# A nanobody against an actinomycete PH domain-containing protein

A tryptophan sat in the middle of this site, on a helix, with acidic residues toward the edges of the surrounding surface. The target was a PH domain-containing protein from Actinomycetes, possibly just one domain of it, and the binder was a nanobody. All structures and changes in binding described here were computed, and none was measured.

Target sequence: MADIPEEAIDNWISAVANLHDYATRDPADARAADEAVAMLWSGYGYQDAPMQVLRMFCQAIEAGYATALRDVREGRYDAEIQTWRPDLGTF

Starting nanobody: QVQLQESGGGLVQAGGSLRLSCAASERLSNINVVGWFRQAPGREREFLAQISGSDDSTYYAESVKDRTTISRDNAKNTVYLEMNNLNADDTGIYFCAAFQITRGGGFRVSQYWGQGTQVTVSS

Predicted complex (target, then binder):
């Protein structure tokens, strides 16, 4: 694929930034996903990507972290987690 | 914003070892990860190893992980790369690079590269 239109990339970047703002709205849920993000940059060779695209991926990963932490903290999936990951113990 | 300076390159005998240093201009705990890369003439840059600035987590390229160690000294703001059992294919320019996420004024990502240090492996 030769080129992706700049406007399409900007739209995705904006959407992910908004998702990140929402997912990390409670500081208790905001956790740095440094290792996963660093793996994208270094271990998988994405250091040549435009920095705005790397930022988008960093924010998407961190939004997932924050959302999962909030779900656990609020007990949203307690019964399912007992089934999925009994090794995490009781909530 | 982060400046990186590699040192420790030079001529090494086949079967020998290297120890490279990467001095950072700022505290390592403020840098998400520091990585080592290398580039041989006519080849693309190759990832070798990385270490987290916050918690010593490490990750190694499969091709070198059995003979490579990355480490850091927070007091010196320095990251080290040690590699053993060198051979001619290890000849190239070795770069350290840093990836940094900053927050507060908006979510920002940055990368910073050293100028590289030459390693030459002779038989």
């Amino acid at each position: 694929m030769a080129d992706i239109p700049e406007e399409a990339i900007d739209n995705w970047i904006s959407a992910v930034a908004n998702l990140h703002d929402y997912a990390t709205r409670d500081p208790a849920d905001a956790r740095a996903a440094d290792e996963a993000v660093a793996m994208l940059w270094s271990g998988y060779g994405y250091q040549d990507a435009p920095m705005q695209v790397l930022r988008m991926f960093c924010q998407a990963i961190e939004a997932g972290y924050a959302t999962a932490l909030r779900d656990v903290r609020e007990g949203r999936y307690d019964a399912e987690i007992q089934t999925w990951r009994p090794d995490l113990g009781t909530f | 914003q982060v400046q990186l300076q590699e040192s420790g390159g030079g001529l090494v005998q086949a079967g020998g070892s290297l120890r490279l240093s990467c001095a950072a201009s700022e505290r390592l705990s403020n840098i998400n990860v520091v990585g080592w890369f290398r580039q041989a003439p006519g080849r693309e840059r190759e990832f070798l190893a990385q270490i987290s600035g916050s918690d010593d987590s490490t990750y190694y390229a499969e091709s070198v992980k059995d003979r490579t160690t990355i480490s850091r000294d927070n007091a010196k703001n320095t990251v080290y790369l040690e590699m053993n059992n060198l051979n001619a294919d290890d000849t190239g320019i070795y770069f350290c690079a840093a990836f940094q996420i900053t927050r507060g004024g908006g979510f920002r990502v940055s990368q910073y590269w050293g100028q590289g240090t030459q390693v030459t492996v002779s038989s």

Numbering runs sequentially along each chain and follows no antibody scheme. In the starting model, the target's Trp41 was surrounded by the nanobody's Val33, Phe37, Ala97, Phe99 and Gln111. Each trial was built on, and compared with, the best design so far, called the working design. Mutated residues always belong to the nanobody.

## The CDR2 edge and CDR1

Trial 1 made Ser57→Gly in CDR2, where the serine only grazed the target's Glu35. The mutation was predicted to be neutral and was not kept. Glycine made no steady contact, suggesting that the serine had contributed little.

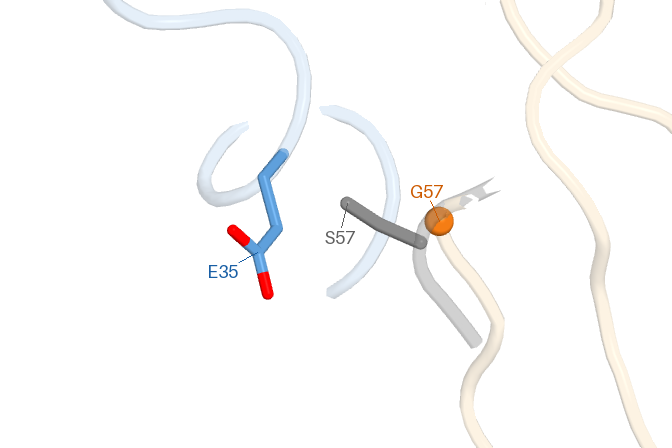
Ser57→Gly beside the target's Glu35, with the old side chain gray, the new one orange and target residues blue. Dashes in these pictures mark polar contacts in a single prediction; a bond that most other predictions lack is treated as absent in the text.

Trial 2 put a ring at the same marginal contact with Ser57→His. The modelled interaction was essentially unchanged, and serine stayed. Histidine found no lasting partner on the target.

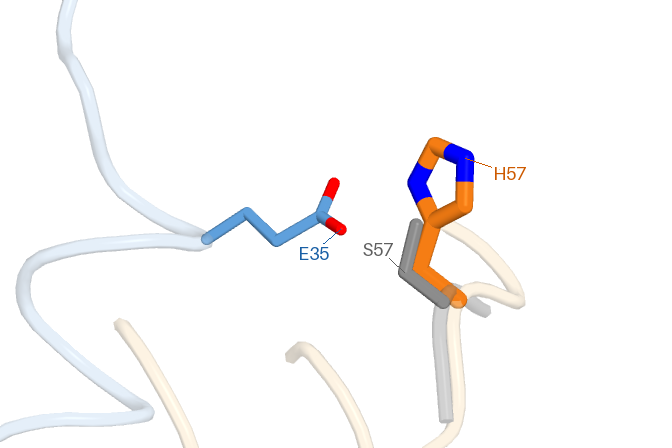
Ser57→His near the target's Glu35.

In trial 3, Gly35→Gln added a side chain to a CDR1 position with no steady target contact. The modelled interface deteriorated sharply, and the variant could not be placed on the target with confidence. The glycine may have mattered for the room it left between contacting residues.

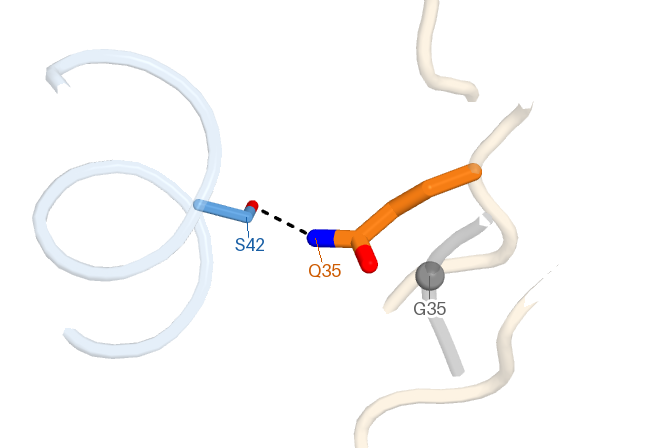
Gly35→Gln and the target's Ser42.

Trial 4, Val33→Ile, enlarged a CDR1 residue that lay against the target's Ala38 and Trp41. Predicted binding was about the same, so valine remained. Isoleucine touched Ala38 but no longer Trp41, and its extra carbon apparently bought nothing.

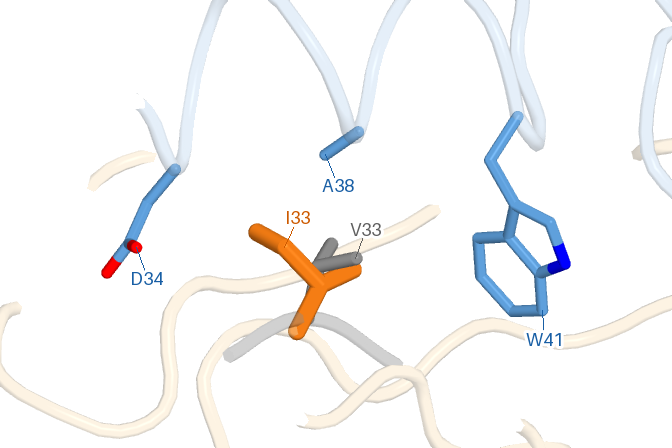
Val33→Ile with the target's Asp34, Ala38 and Trp41.

## CDR3 and the acidic rim

Trial 5 combined Gln100→Leu/Gly104→Ser at CDR3 positions without steady target contacts. The pair was predicted to be neutral and was set aside. Neither new residue engaged the target, which probably explains the tolerance.

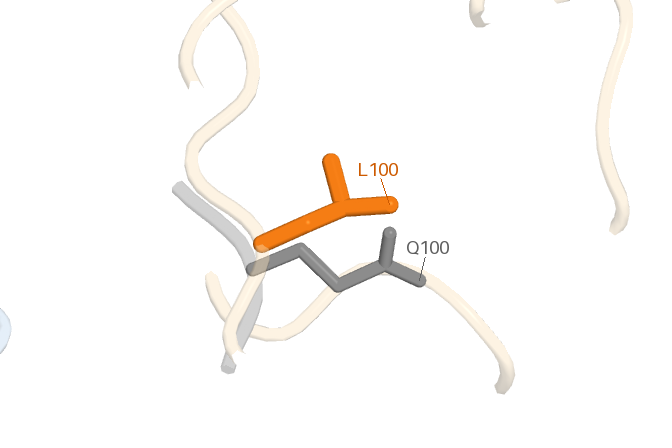
Gln100→Leu, with no target residue near enough to be drawn.

Trial 6 made Ser57→Tyr/Phe107→Gln. The serine brushed the target's Glu35, while the CDR3 phenylalanine rested on its Arg55, Cys58 and Gln59. The variant was a poorer predicted binder, with no reliable pose. Losing the aromatic packing was the likelier cause, since position 57 had tolerated other changes, but the two mutations were not separated.

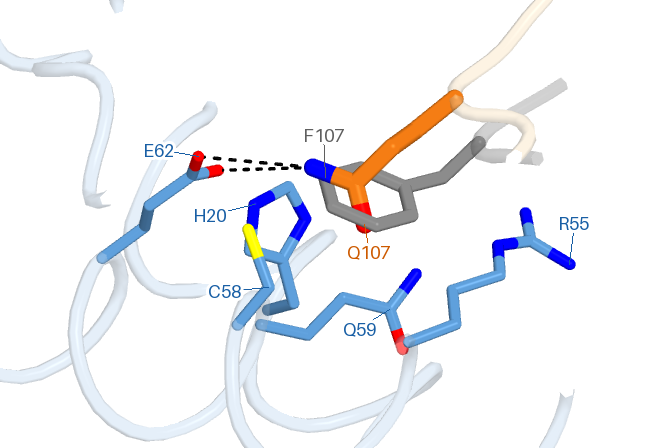
Phe107→Gln among the target's His20, Arg55, Cys58, Gln59 and Glu62.

Trial 7, Ser54→Arg, changed a CDR2 serine that had no steady partner. The modelled interface held about level, and serine was retained. Arginine only skimmed the target's Asp34, so bringing opposite charges near each other was apparently not enough.

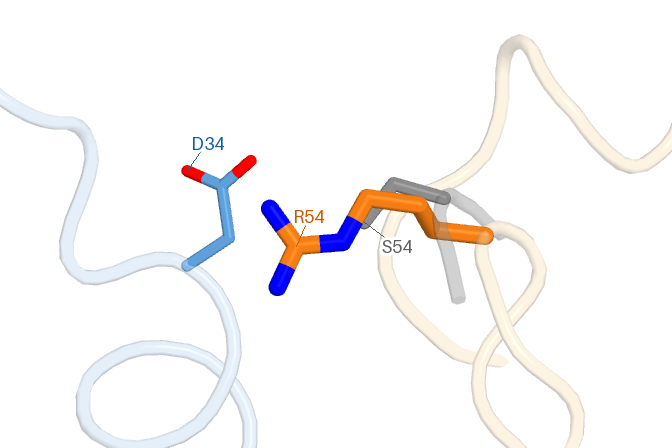
Ser54→Arg near the target's Asp34.

Trial 8 made Ala97→Arg at the base of CDR3, where alanine sat against the target's Trp41. This was predicted to be strongly deleterious, and no convincing complex emerged. A long, charged side chain probably could not fit where a methyl group had met the indole ring.

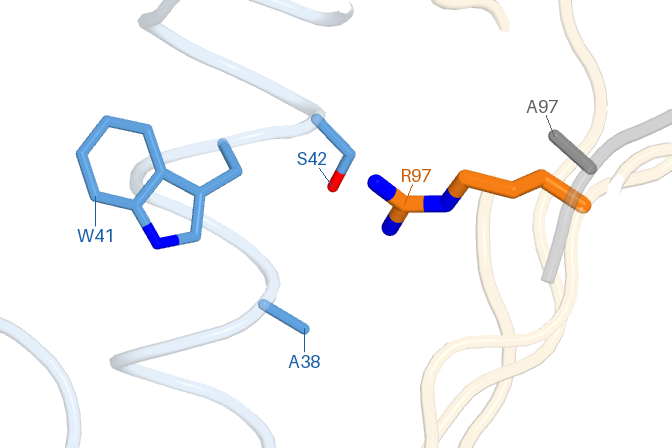
Ala97→Arg with the target's Ala38, Trp41 and Ser42.

In trial 9, Ile101→Tyr replaced a CDR3 residue in light contact with the target's Asp34, Val37 and Cys58. The modelled interaction got weaker. Yet tyrosine hydrogen-bonded to Asp34 and packed against both Asp34 and Val37, so the contacts did not account for the loss.

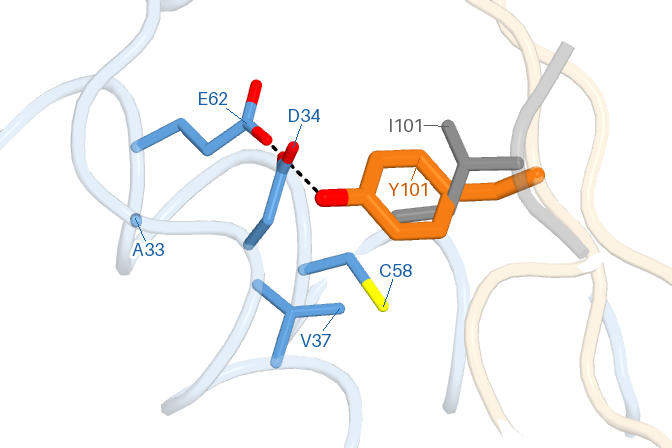
Ile101→Tyr with the target's Ala33, Asp34, Val37, Cys58 and Glu62.

## Around the target's Glu35

Trial 10 tested Ser57→Arg at the serine that grazed Glu35. It was predicted to be neutral and was not adopted. Arginine did lie along Glu35 and form a salt bridge with it, and the nanobody's Val109 gained contact with the target's Cys58. An ion pair at the rim may do little more than repay the cost of displacing water and ordering a flexible side chain.

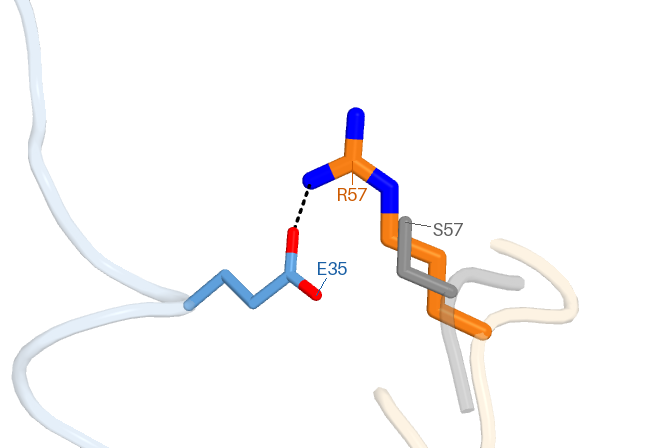
Ser57→Arg and the target's Glu35.

Trial 11 made Gln50→Arg in CDR2, where glutamine hydrogen-bonded to the target's Ser42. The modelled interface improved, and this variant became the working design. Arg50 formed a salt bridge with Glu35 while lying across the target's Ala38, Met39 and Ser42. The nanobody's Ser57 also gained a hydrogen bond to Glu35, although its Tyr59 lost packing with the target's Gly43, and its Gln111 with Trp41. Unlike arginine at 57, this one packed along the helix on its way to the carboxylate, which plausibly made the difference.

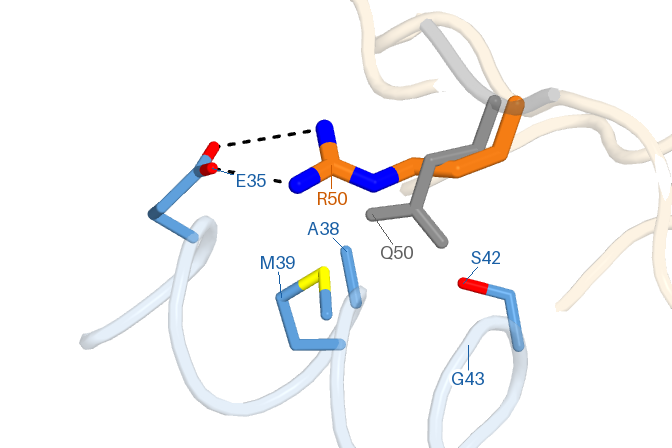
Gln50→Arg with the target's Glu35, Ala38, Met39, Ser42 and Gly43.

## CDR3 along the neighboring helix

Trial 12, Val109→Gln, altered a CDR3 valine nestled against the target's Met51 and Arg55. The variant was expected to be a much weaker binder, and its position on the target became uncertain. Methionine and the aliphatic stem of arginine offer a greasy surface, probably ill suited to a polar amide.

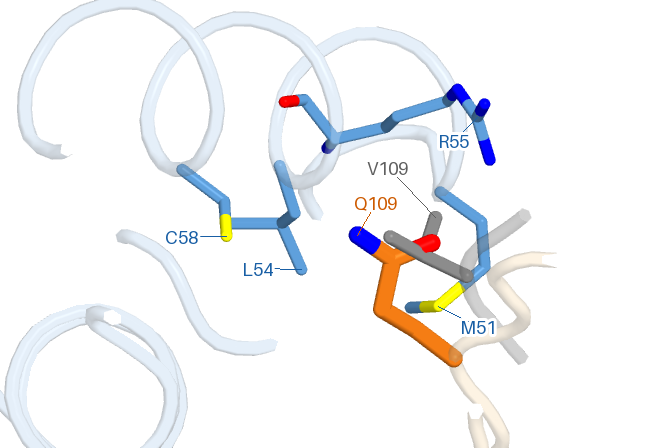
Val109→Gln with the target's Met51, Leu54, Arg55 and Cys58.

Trial 13 added a hydroxyl with Phe107→Tyr. In the working design, this ring contacted the target's His20, Arg55, Cys58, Gln59 and Glu62. The mutation was predicted to be beneficial and was carried forward with Arg50. Tyrosine kept all that packing and added a hydrogen bond to Glu62, the likely source of the gain. Elsewhere, the nanobody's Asn32 lost its hydrogen bond to the target's Asp34, and its Phe47 and Arg50 lost packing with the target's Gly43 and Ser42, respectively.

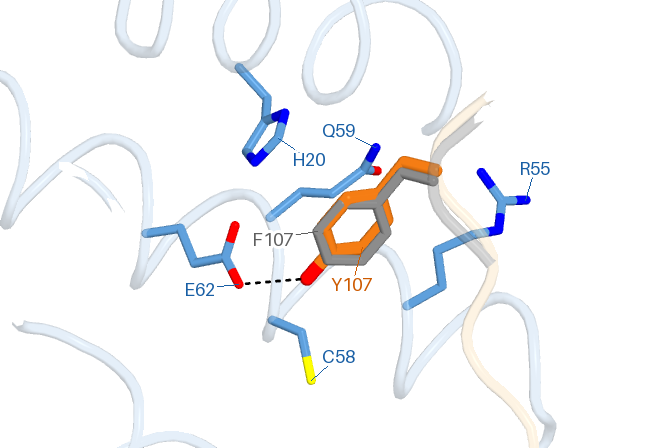
Phe107→Tyr with the target's His20, Arg55, Cys58, Gln59 and Glu62.

## The Trp41 patch and its flanks

Trial 14 made Ala97→Phe at the alanine touching Trp41. The modelled interaction got much weaker. Phenylalanine still packed against the tryptophan, but the nanobody's Val33 no longer did. Its Gln111 regained packing there, and its Asn32 and Ser57 hydrogen-bonded to the target's Asp34 and Glu35, without rescuing the design. Together with the arginine result, this suggested that position 97 had room only for something small.

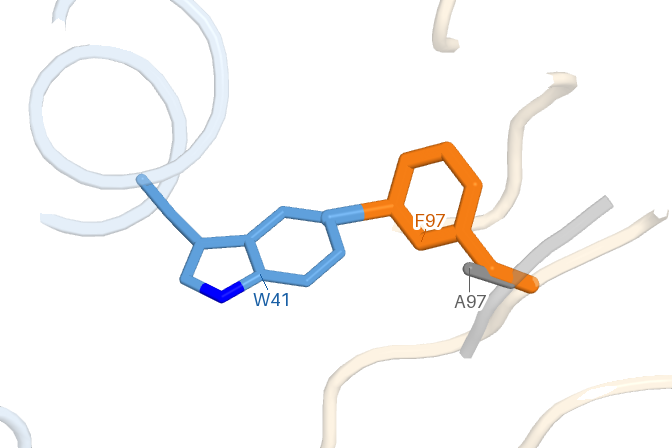
Ala97→Phe against the target's Trp41.

Trial 15 paired Phe99→Glu/Ser110→Phe in CDR3. Phe99 lay against the target's Val37, Trp41, Leu54 and Cys58, while Ser110 just reached its Met51. The result was a far poorer predicted binder with no dependable pose. Placing a carboxylate on that hydrophobic patch would probably be costly, though the added bulk at 110 may also have contributed.

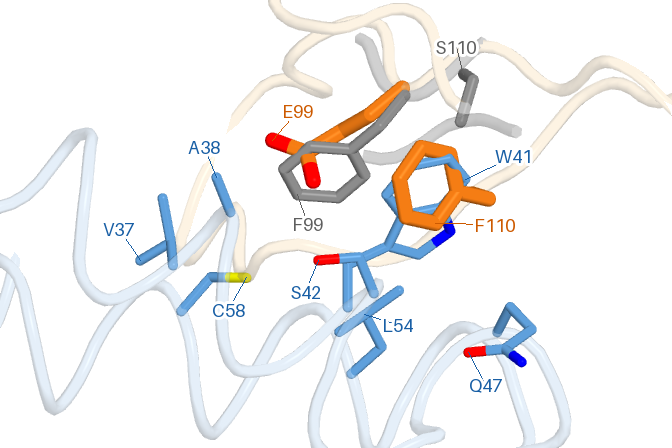
Phe99→Glu/Ser110→Phe laid onto the earlier design's pose, with the target's Val37, Trp41, Ser42, Gln47, Leu54 and Cys58.

Trial 16 made Gln111→Tyr. This CDR3 glutamine hydrogen-bonded to the target's Trp41 and to the backbone of its Gln47, and packed against Gln47 and Met51. The modelled interface deteriorated. Tyrosine lay against the target's Trp41, Met51 and Leu54 and bonded to the backbone of Ala49, but both original hydrogen bonds were gone. An amide, with separate donor and acceptor groups, seemed to suit this spot better.

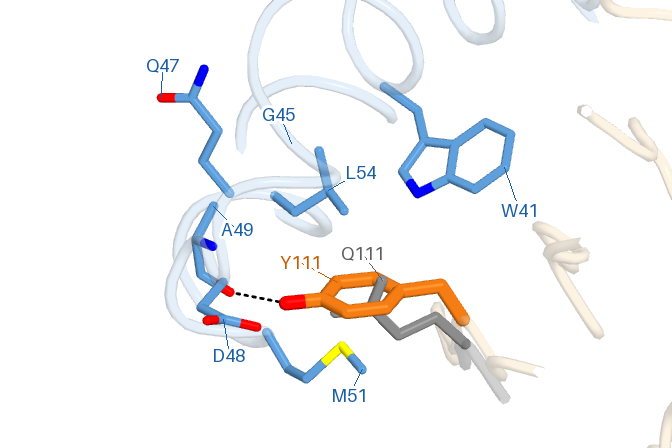
Gln111→Tyr with the target's Trp41, Gly45, Gln47, Asp48, Ala49, Met51 and Leu54.

Trial 17, Phe99→Tyr, added a hydroxyl to the ring lying on the target's Val37, Trp41, Leu54 and Cys58. It was predicted to be highly deleterious. Tyrosine kept Val37 and Trp41 and picked up Ala38, but lost Leu54 and Cys58, while the nanobody's Asn32 regained its bond to Asp34. The hydroxyl had no hydrogen-bond partner on the target, unlike that of Tyr107, and was probably unwelcome in this nonpolar setting.

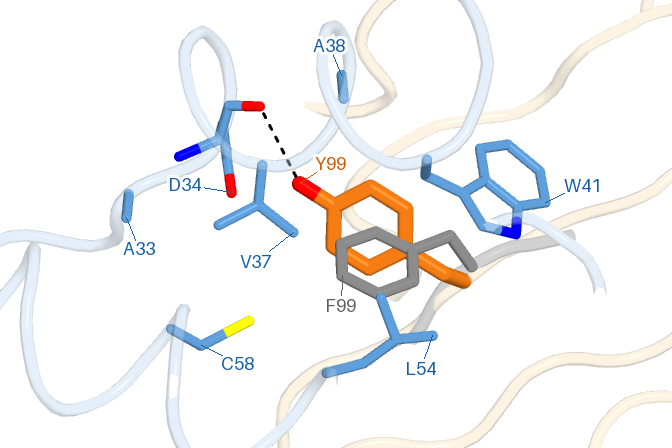
Phe99→Tyr with the target's Ala33, Asp34, Val37, Ala38, Trp41, Leu54 and Cys58.

Trial 18 made Arg103→Gln, changing the CDR3 residue that formed a salt bridge with the target's Glu62. The variant was expected to be a far weaker binder and could not be positioned confidently. That ion pair probably anchored the loop in a way the shorter, neutral glutamine could not.

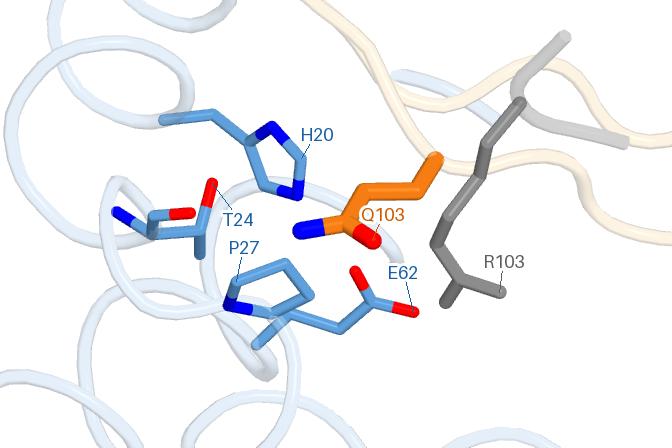
Arg103→Gln laid onto the earlier design's pose, with the target's His20, Thr24, Pro27 and Glu62.

Trial 19 combined Ser52→Leu/Phe99→Leu. The CDR2 serine had no steady contact, and Phe99 covered the target's Val37, Trp41, Leu54 and Cys58. The modelled interaction got stronger, and both mutations entered the working design. Leu52 packed against the target's Asp34, while Leu99 kept only Trp41. The nanobody's Ser54 gained a hydrogen bond to Asp34 and its Phe47 returned to Gly43. Its Arg50 traded a hydrogen bond to Ser42 for packing, and its Phe37 lost contact with Trp41. A smaller nonpolar residue at 99 may have let CDR2 settle closer, but neither mutation was tested alone.

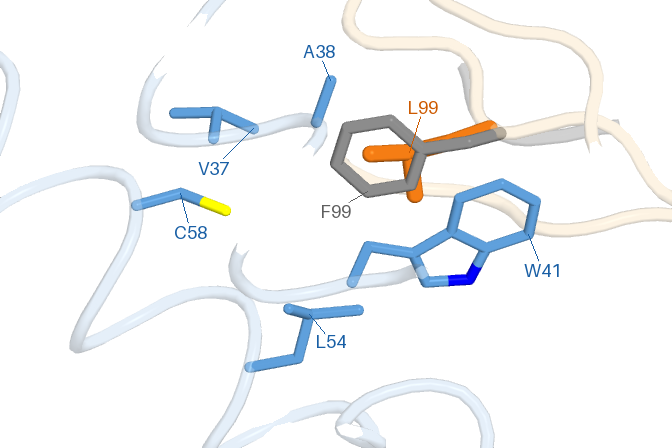
Phe99→Leu with the target's Val37, Ala38, Trp41, Leu54 and Cys58.

## The whole interface

The best design overall came from trial 19 and carried Gln50→Arg/Ser52→Leu/Phe99→Leu/Phe107→Tyr. It was a far better predicted binder than the starting nanobody, with moderate confidence in its modelled interface.

Final nanobody: QVQLQESGGGLVQAGGSLRLSCAASERLSNINVVGWFRQAPGREREFLARILGSDDSTYYAESVKDRTTISRDNAKNTVYLEMNNLNADDTGIYFCAALQITRGGGYRVSQYWGQGTQVTVSS

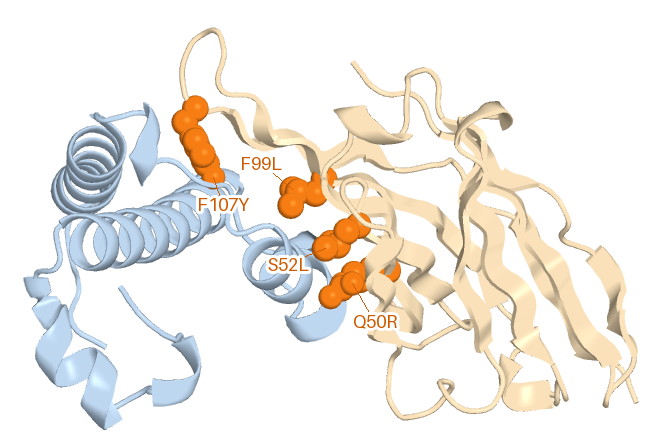
The whole final complex, with the target pale blue, the nanobody pale orange and side chains that differ from the start as orange spheres.

Around the target's Trp41, the predictions favored a close, mostly nonpolar fit from the nanobody: valine or isoleucine at 33, alanine at 97, and phenylalanine or leucine at 99, the leucine tested only alongside Leu52. Gln111 supplied the hydrogen bonds there, and Gly35 was best left without a side chain. On the neighboring helix, they favored a compact hydrophobic residue at 109 and an aromatic one at 107, preferably tyrosine.

At the acidic edges, they favored Arg50 reaching the target's Glu35, and Arg103 and Tyr107 sharing its Glu62. The nanobody's framework residues Phe37, Arg45, Phe47 and Trp113 also contacted the target but were never varied. The predictions argued against bulk at 35 or 97, polar groups at 99 or 109, and tyrosine at 101 or 111, and they gave no reward for arginine at the peripheral positions 54 and 57.